# Substitutions at the interface between a nanobody and a PadR family regulator

The target was a PadR family transcriptional regulator from an unclassified Bacteroidota bacterium, possibly a single domain of the full protein. Its site spanned helices, strands and loops, combining aromatic and aliphatic side chains with several basic ones. The binder was a 117-residue nanobody (VHH), numbered sequentially rather than by an antibody scheme. All structures and effects on binding were computed, and none was measured.

Target sequence: MYITLNKHKNAQLIYFILKVLKEKYACAHEIKLKLESAHISYQGKDFFPVLSQLLLNKHLCYNWINKKGNPVKYYHLTRNGNSFMKSIAVN

Starting nanobody: QVQLQESGGGLVQPGGSLRLSCAASGSINDDYNMGWYRQAPGKQRELVAAINGDGITIYADSVKGRFTISRDNAKNTVYLQMNSLKPEDTAVYYCTATDQENSRDYWGQGTQVTVSS

Predicted starting complex, target first:
């Protein structure tokens, strides 16, 4: 699978997204706020493509939450995503 | 294939409590995201609460602090403890299970909750 992913171009971004979602559900905005407060460097254009790749690989899922009449995706870590996070943390 | 059966619905006065149960016919495990949805007449179905395989939960803002979702994988059962019920909580409540590998959703037939004086 992605055993050497921690050497990937977006490895810090990927790991931090997984770390945030290990602790709680979060929407994209909340994840970005956490990235900024943790001083994680990433290119803005990479955020949603990374998120999409994690979804395609079944590392994340989401539920729709009604926020003042607007549906918002709230993501969470899947079991596959948790295993993936552990594999890249070791490397 | 998973079949889900809800129980515990009924009529309750405002401020009262109910506990909904959802029994699964197949083994639910850490691969399943479990949830409760509700639908009031004339409204779209909405998520009330969900719990993933790691036990991480989320609640609709309207129920946060009043409702608690939990799961017991050994008993193949998911619960919704509903406290401080309001008339606005009146709806049919549906249990759900999502197979994260195949993105398949399973739904129960629903149980009516009515909060009225």

Each mutant was made from, and compared with, the best design so far. Substitutions were always in the nanobody.

## CDR2 and the surface around the target's Tyr25

The first mutant, I51F/T57W, enlarged two CDR2 residues that only grazed the target's Tyr25. The predicted consequence was greatly weakened binding, with no reliable placement on the target. The aromatic rings may have distorted the loop, but their effects could not be separated.

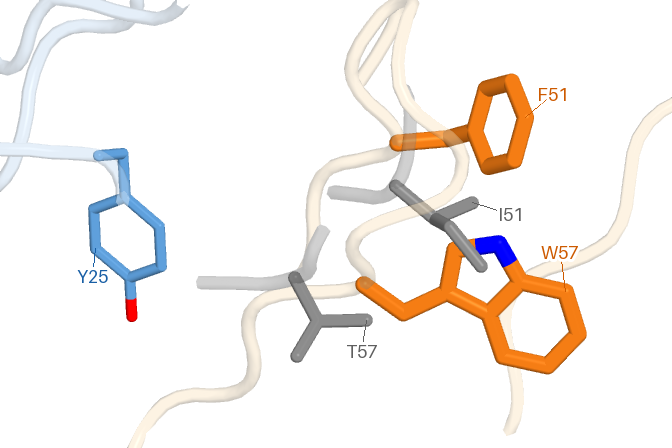
I51F/T57W near the target's Tyr25, with old side chains in gray, new ones in orange and target residues in blue. Throughout, dashed lines are the polar contacts of just the one model drawn; the description keeps to bonds found in a majority of the models.

N33S/I51V/T57S/I58S shortened those same residues and two others. Asn33 in CDR1 had hydrogen-bonded to the target's Asn63 and His76, and Ile58 in CDR2 had packed against the target's Tyr25, Ile65 and Tyr74. Against the starting design, the predicted advantage lay heavily with the start, and no convincing complex emerged. Loss of polar reach and of hydrophobic surface were both plausible causes.

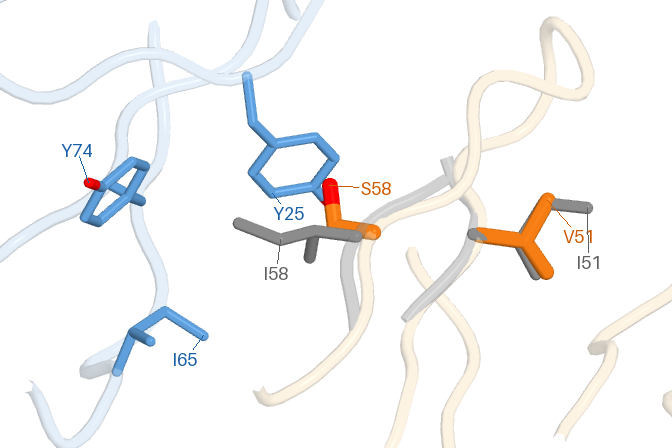
I58S and I51V, superposed on the earlier pose, with the target's Tyr25, Ile65 and Tyr74.

A50S added a hydroxyl to a CDR2 residue in marginal contact with the target's Tyr25 and Asn63. It strongly disfavored predicted binding and left the binding mode uncertain. The sparse contacts of Ala50 did not explain so large an effect.

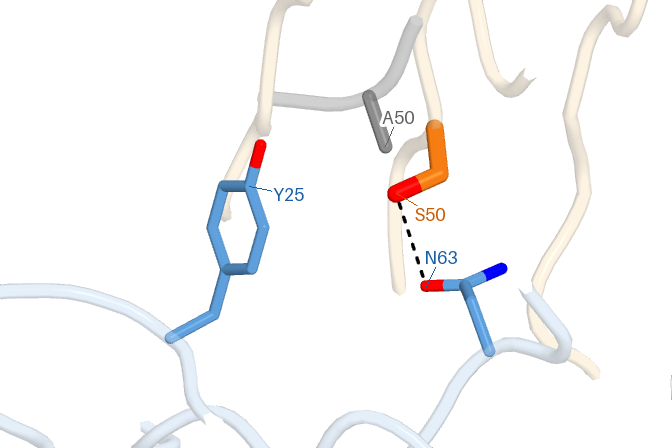
A50S beside the target's Tyr25 and Asn63.

N52G removed a CDR2 side chain that lay against the target's His76 and hydrogen-bonded to the backbone of its Leu77. Predicted binding went down sharply, and the nanobody could not be placed with confidence. Glycine probably cost a polar anchor while making the loop more flexible.

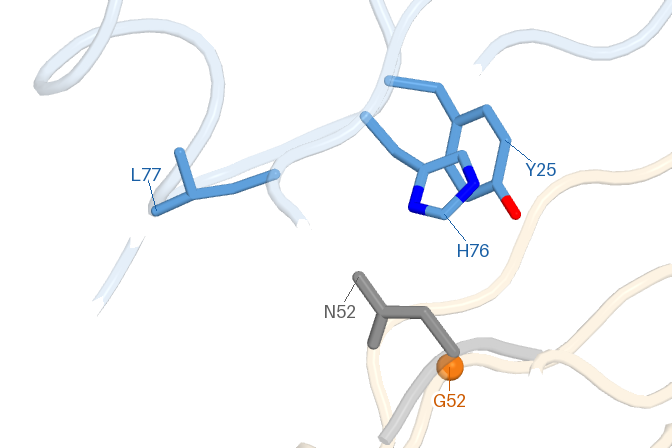
N52G, superposed on the earlier pose, with the target's Tyr25, His76 and Leu77.

D54L replaced a CDR2 aspartate that formed a salt bridge with the target's Lys22. The consequence was stronger predicted binding, and the substitution was carried forward. Leu54 packed against the target's Leu77 and Asn82, while the nanobody's Gln100 lost its hydrogen bond to the backbone of the target's Arg79. Covering nonpolar surface was apparently worth more here than the ion pair, which would have had to compete with water.

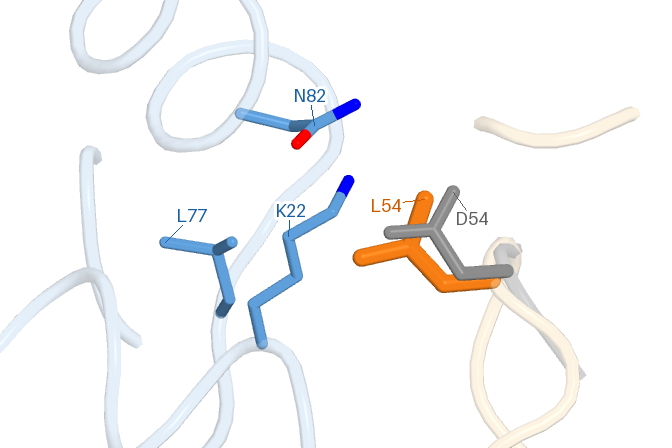
D54L among the target's Lys22, Leu77 and Asn82.

## The strand contacts and their borders

N33Y/Q100E altered Asn33, the partner of the target's Asn63 and His76, and Gln100 in CDR3, which rested on the target's Cys61 and Thr78. The best design so far held a large predicted advantage over this mutant. Glu100 kept the packing of the glutamine, whereas Tyr33 lay against His76 without either hydrogen bond. This suggested position 33 as the cause, although the pair alone could not establish it.

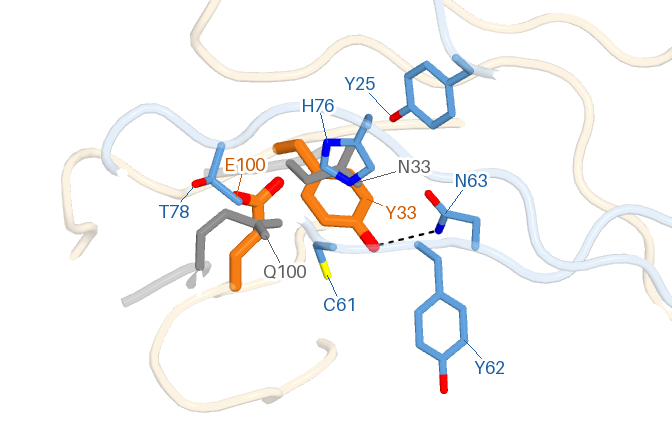
N33Y/Q100E with the target's Tyr25, Cys61, Tyr62, Asn63, His76 and Thr78.

N52L/I58W changed the CDR2 residues facing the target's His76 and Leu77 (Asn52) and its Tyr25, Ile65 and Tyr74 (Ile58). Applied to the best design so far, the pair strongly disfavored modelled binding and gave no credible complex. A leucine side chain cannot form hydrogen bonds, and tryptophan may have been too bulky, so either could have been responsible.

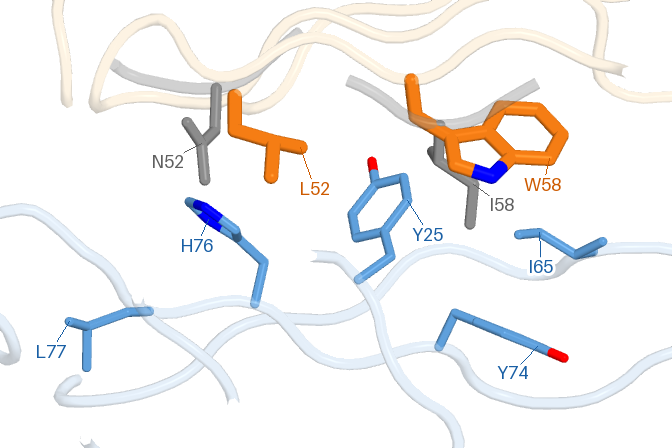
N52L/I58W with the target's Tyr25, Ile65, Tyr74, His76 and Leu77.

I58D/Q100N placed a charge where Ile58 met the same hydrophobic patch, and shortened the glutamine that touched the target's Cys61 and Thr78. Predicted binding fell steeply, with no well-defined orientation. The cost of stripping water from a carboxylate among nonpolar groups was a likely cause, though Q100N may have contributed.

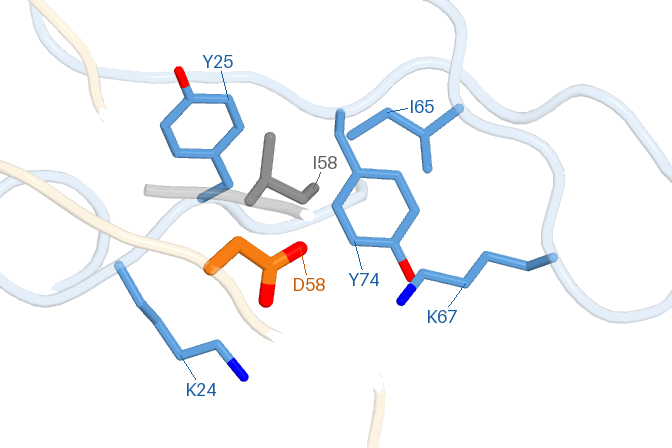
I58D with the target's Lys24, Tyr25, Ile65, Lys67 and Tyr74.

T57S/S103L changed Thr57, at the fringe of the target's Tyr25, and Ser103 in CDR3, which hydrogen-bonded to the target's Lys58. The predicted consequence was essentially preserved binding, and the mutant was not kept. Ser57 still brushed Tyr25, and Leu103 only just reached Lys58. That lysine instead bonded to the backbone of the nanobody's Glu101, perhaps compensating for the lost hydroxyl.

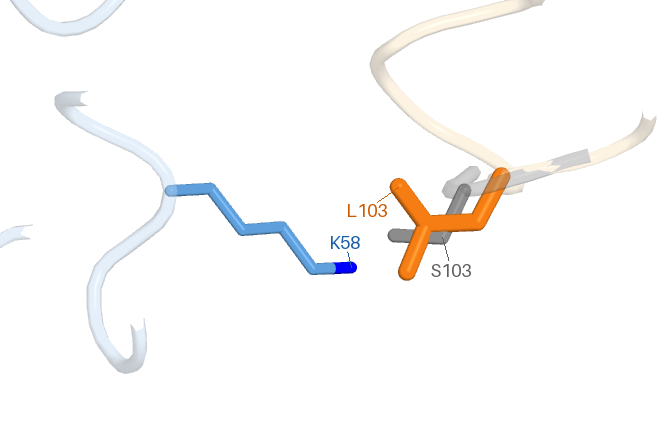
S103L beside the target's Lys58.

N33Y alone replaced the amide that bonded to the target's Asn63 and His76. The predicted advantage went to the best design so far by a wide margin. Tyr33 packed against both residues but hydrogen-bonded to neither. The nanobody's Leu47 also lost contact with Asn63 and its Ser103 with the target's Lys58, while Leu54 reached the target's Arg79. The ring seemed to shift the interface, and this substitution sufficed to account for the result with N33Y/Q100E.

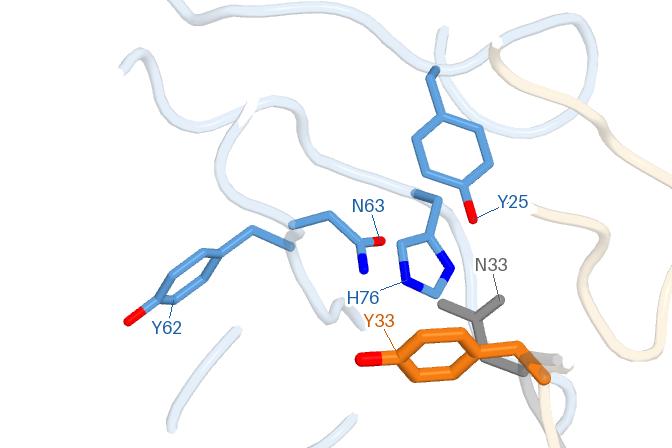
N33Y with the target's Tyr25, Tyr62, Asn63 and His76.

I58F/Q100M exchanged the isoleucine on the target's Tyr25, Ile65 and Tyr74, and the glutamine on its Cys61 and Thr78. The combination disfavored predicted binding, though less severely. Phe58 retained the same partners, while Met100 kept only Cys61. The nanobody's Ala50, Leu54 and Ile56 gained packing, but its Asn33 left the target's His76 and its Asp61 no longer packed on the target's Lys67. The extra nonpolar contact apparently did not offset these losses.

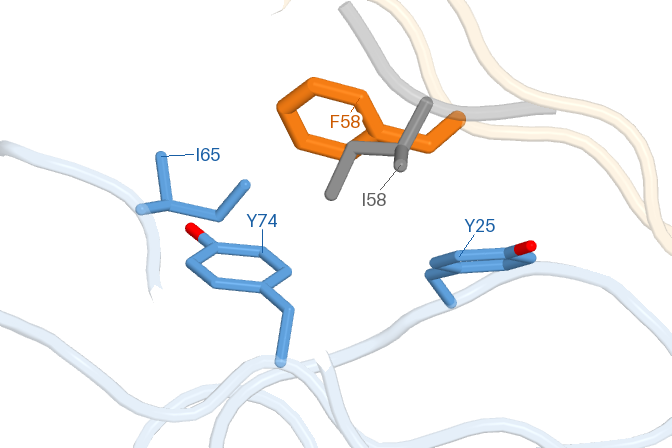
I58F against the target's Tyr25, Ile65 and Tyr74.

## The loops facing the target's Arg79 and Lys58

D30Y/D31Q/T57W/Q100H removed two CDR1 acids at the target's Arg79, where Asp30 packed and Asp31 formed a salt bridge. It also changed Thr57 near the target's Tyr25 and Gln100 on its Cys61 and Thr78. Predicted binding stayed about level, and the mutant was set aside. Tyr30 made no lasting contact, and Gln31 packed on Arg79. His100 added packing on the target's His76 and a backbone hydrogen bond to its Lys58, so gains and losses may have cancelled. Trp57 remained peripheral, and its tolerance here implicated I51F in the first mutant.

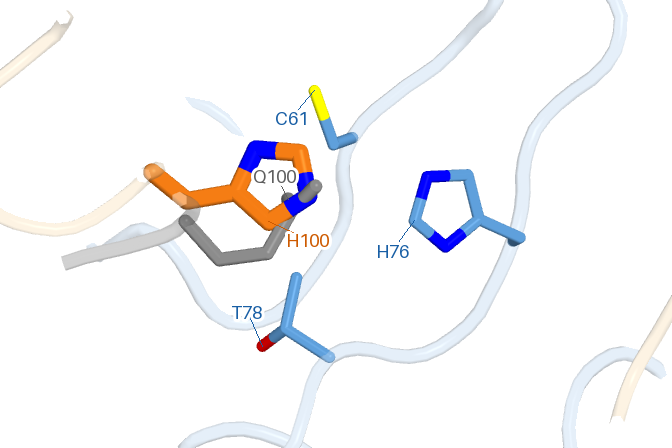
Q100H with the target's Cys61, His76 and Thr78.

N29D/N33Y/L54D/Q100E changed Asn29 in CDR1, which had no stable contact, together with Asn33, Leu54 and Gln100. These three engaged the target's Asn63 and His76, Leu77 and Asn82, and Cys61 and Thr78, respectively. The predicted consequence was much weaker binding, without a dependable pose. Tyr33 and the return to Asp54 were each already disfavored, so little could be inferred about the other two substitutions.

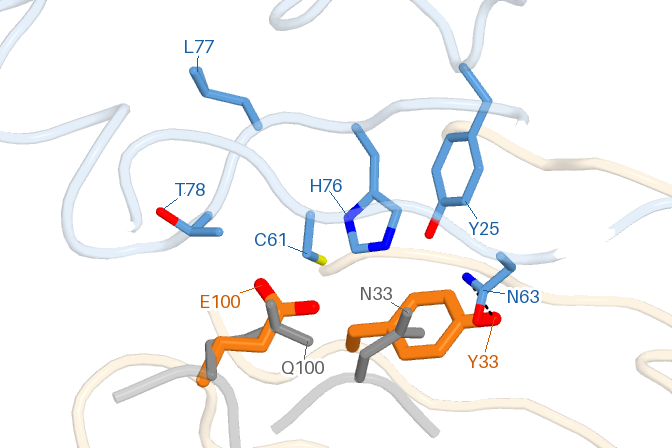
N33Y and Q100E with the target's Tyr25, Cys61, Asn63, His76, Leu77 and Thr78.

N29D/I56K/Q100E/S103D repeated the substitutions at 29 and 100. It also replaced Ile56 in CDR2, which lay along the target's Glu23, Lys24 and Tyr25, and Ser103, the partner of the target's Lys58. The predicted advantage went to the mutant, and all four substitutions were carried forward. Asp103 formed a salt bridge with Lys58, Glu100 added a hydrogen bond to the target's His76, and Lys56 packed on Glu23 and Tyr25. Asp29 made no steady contact, and the nanobody's Leu54 gained packing on the target's Arg79 as Asp30 lost it. Better charge complementarity was a plausible reason, but no single substitution could be credited.

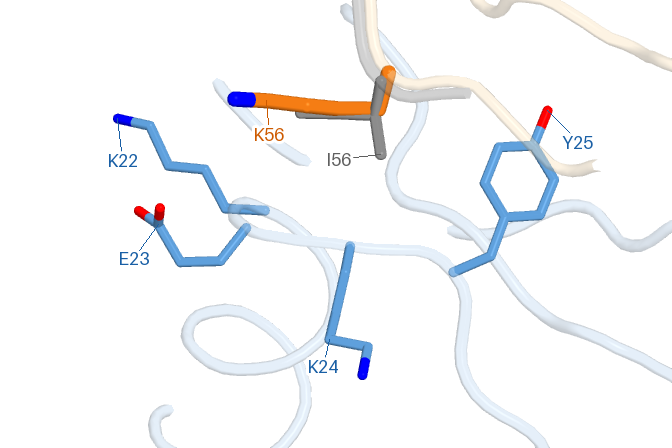
I56K along the target's Lys22, Glu23, Lys24 and Tyr25.

A50Q/L54M/E100D/E101L altered Ala50, near the target's Tyr25 and Asn63, and Leu54, on its Leu77, Arg79 and Asn82. In CDR3, Glu100 had contacted the target's Cys61, His76 and Thr78, and Glu101 had skimmed its Lys58 and Asn80. The set was about neutral for predicted binding and was not retained. Gln50 hydrogen-bonded to Tyr25, Met54 kept Leu77 and Asn82, and Leu101 packed on Asn80 while its backbone bonded to Lys58. Hydrogen bonds were lost from Asp100 and Asn33 to His76, and from the nanobody's Gly53 backbone to Arg79. The tolerance of glutamine argued against size or polarity alone explaining the A50S result.

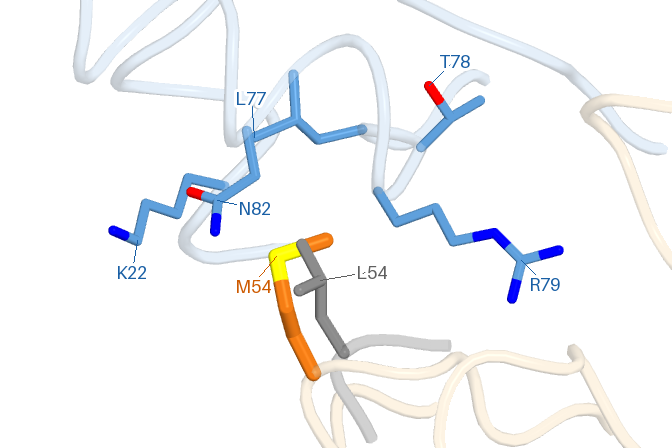
L54M with the target's Lys22, Leu77, Thr78, Arg79 and Asn82.

N33Y was then introduced into this more acidic background, where Asn33 hydrogen-bonded to the target's Tyr25, Asn63 and His76. Predicted binding dropped sharply, and no trustworthy complex was obtained. The added charged contacts evidently could not make up for a bulky ring in this polar setting.

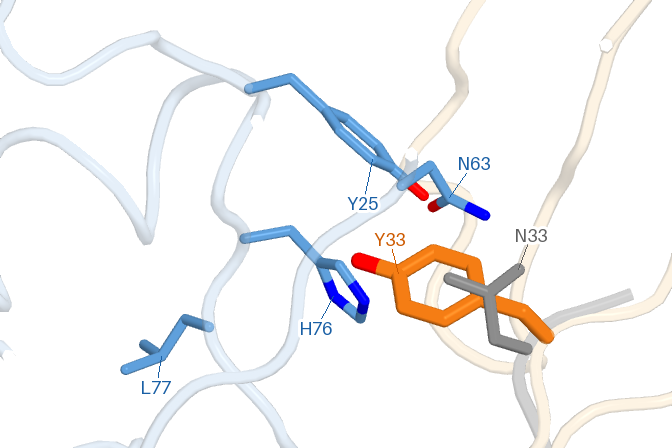
N33Y, superposed on the earlier pose, with the target's Tyr25, Asn63, His76 and Leu77.

D31Q/N102T neutralized Asp31, which packed on and formed a salt bridge with the target's Arg79, and changed Asn102 in CDR3, which had no persistent contact. The consequence was strengthened predicted binding, and both were carried forward. Gln31 packed on and hydrogen-bonded to Arg79, while Thr102 made no steady contact. The arginine gained a salt bridge from the nanobody's Asp29, packing from Asp30 and a hydrogen bond from Glu100 to its backbone, but lost Gly53 and Leu54. Removing one of three consecutive acids may have let the others engage it better, although an indirect effect of N102T was not excluded.

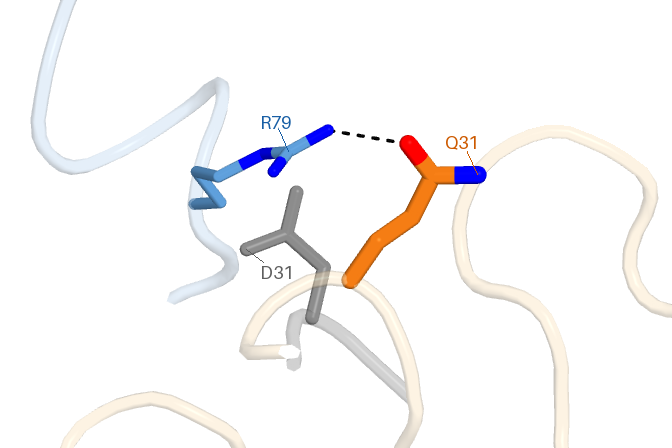
D31Q beside the target's Arg79.

N52Q/L54A/T57P/D103V changed Asn52, now on the target's Tyr25 and His76, Leu54 on its Leu77 and Asn82, Thr57 at the edge of Tyr25, and Asp103, paired with the target's Lys58. The best design so far had a large predicted advantage, and the mutant's placement was unresolved. A longer amide, reduced packing, a proline-constrained backbone and a missing salt bridge could each have contributed.

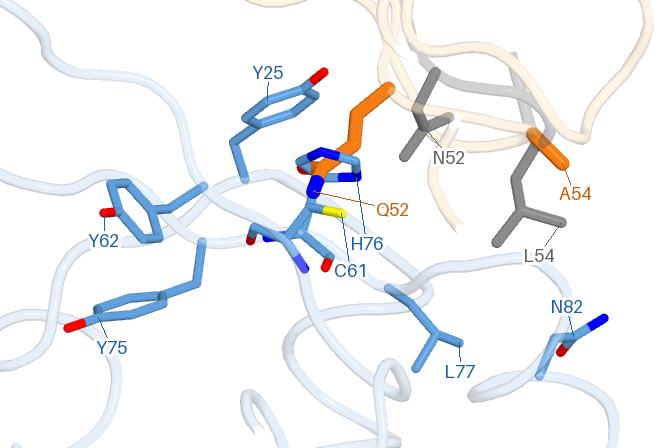
N52Q and L54A, superposed on the earlier pose, with the target's Tyr25, Cys61, Tyr62, Tyr75, His76, Leu77 and Asn82.

Q31D/K56I restored two starting residues, replacing Gln31 on the target's Arg79 and Lys56 on its Glu23 and Tyr25. The reversion disfavored predicted binding and was discarded. Asp31 regained its salt bridge to Arg79, but the nanobody's Asp29 and Asp30 lost theirs, consistent with competition for one arginine. Ile56 packed on the target's Lys22, Lys24 and Tyr25 but not Glu23, and the contacts of the nanobody's Asn33 and Asn52 rearranged. The two reversions could not be weighed separately.

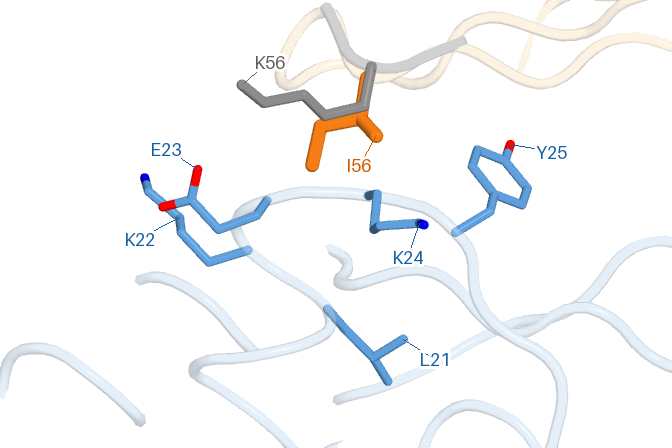
K56I with the target's Leu21, Lys22, Glu23, Lys24 and Tyr25.

## The interface as a whole

The best design overall was the one produced by D31Q/N102T, carrying N29D/D31Q/D54L/I56K/Q100E/N102T/S103D relative to the start. Its predicted binding was far better than that of the starting nanobody, and its interface was modelled with confidence.

Final nanobody: QVQLQESGGGLVQPGGSLRLSCAASGSIDDQYNMGWYRQAPGKQRELVAAINGLGKTIYADSVKGRFTISRDNAKNTVYLQMNSLKPEDTAVYYCTATDEETDRDYWGQGTQVTVSS

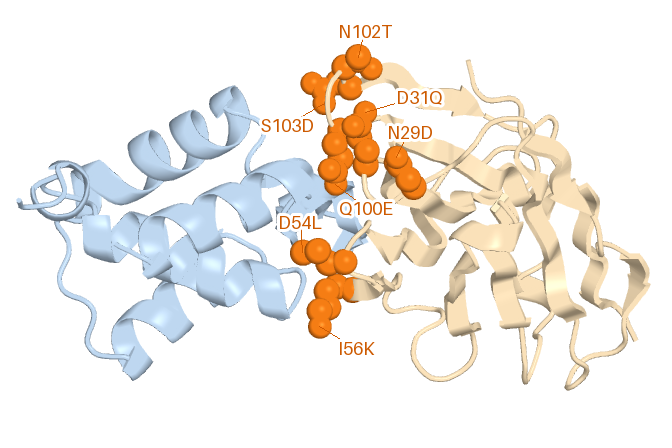
The final complex, with the target in pale blue, the nanobody in pale orange and side chains differing from the start as orange spheres.

The predictions favored a nonpolar center with polar and charged contacts around it. The nanobody's Ile58 covered the target's Tyr25, Ile65 and Tyr74, with framework Leu47 alongside on Asn63 and Ile65. Position 54 preferred leucine to aspartate against the target's Leu77 and Asn82, and methionine appeared acceptable. Small amides were favored at 52, facing the target's His76, and at 33, although Asn33 was not among the steady contacts of the final model.

The target's basic residues were best met by well-placed acids: Asp29 and Asp30 at Arg79, with neutral Gln31 beside them, Asp103 at Lys58, and framework Asp61 at Lys67. The nanobody's Glu100 lay on the target's Cys61 and Thr78 and bonded to the Arg79 backbone, Glu101 bonded to the target's Asn80, and Lys56 lay against the target's Glu23 and Tyr25. Support for these residues came from combined substitutions or modelled contacts alone. Position 57 tolerated both serine and tryptophan.

The predictions argued most directly against Tyr33, Gly52, Ser50 and Asp54 in the nanobody. They also cautioned against replacing Ile51 or Ile58, or restoring a third acid at 31, although these changes were only tested alongside others.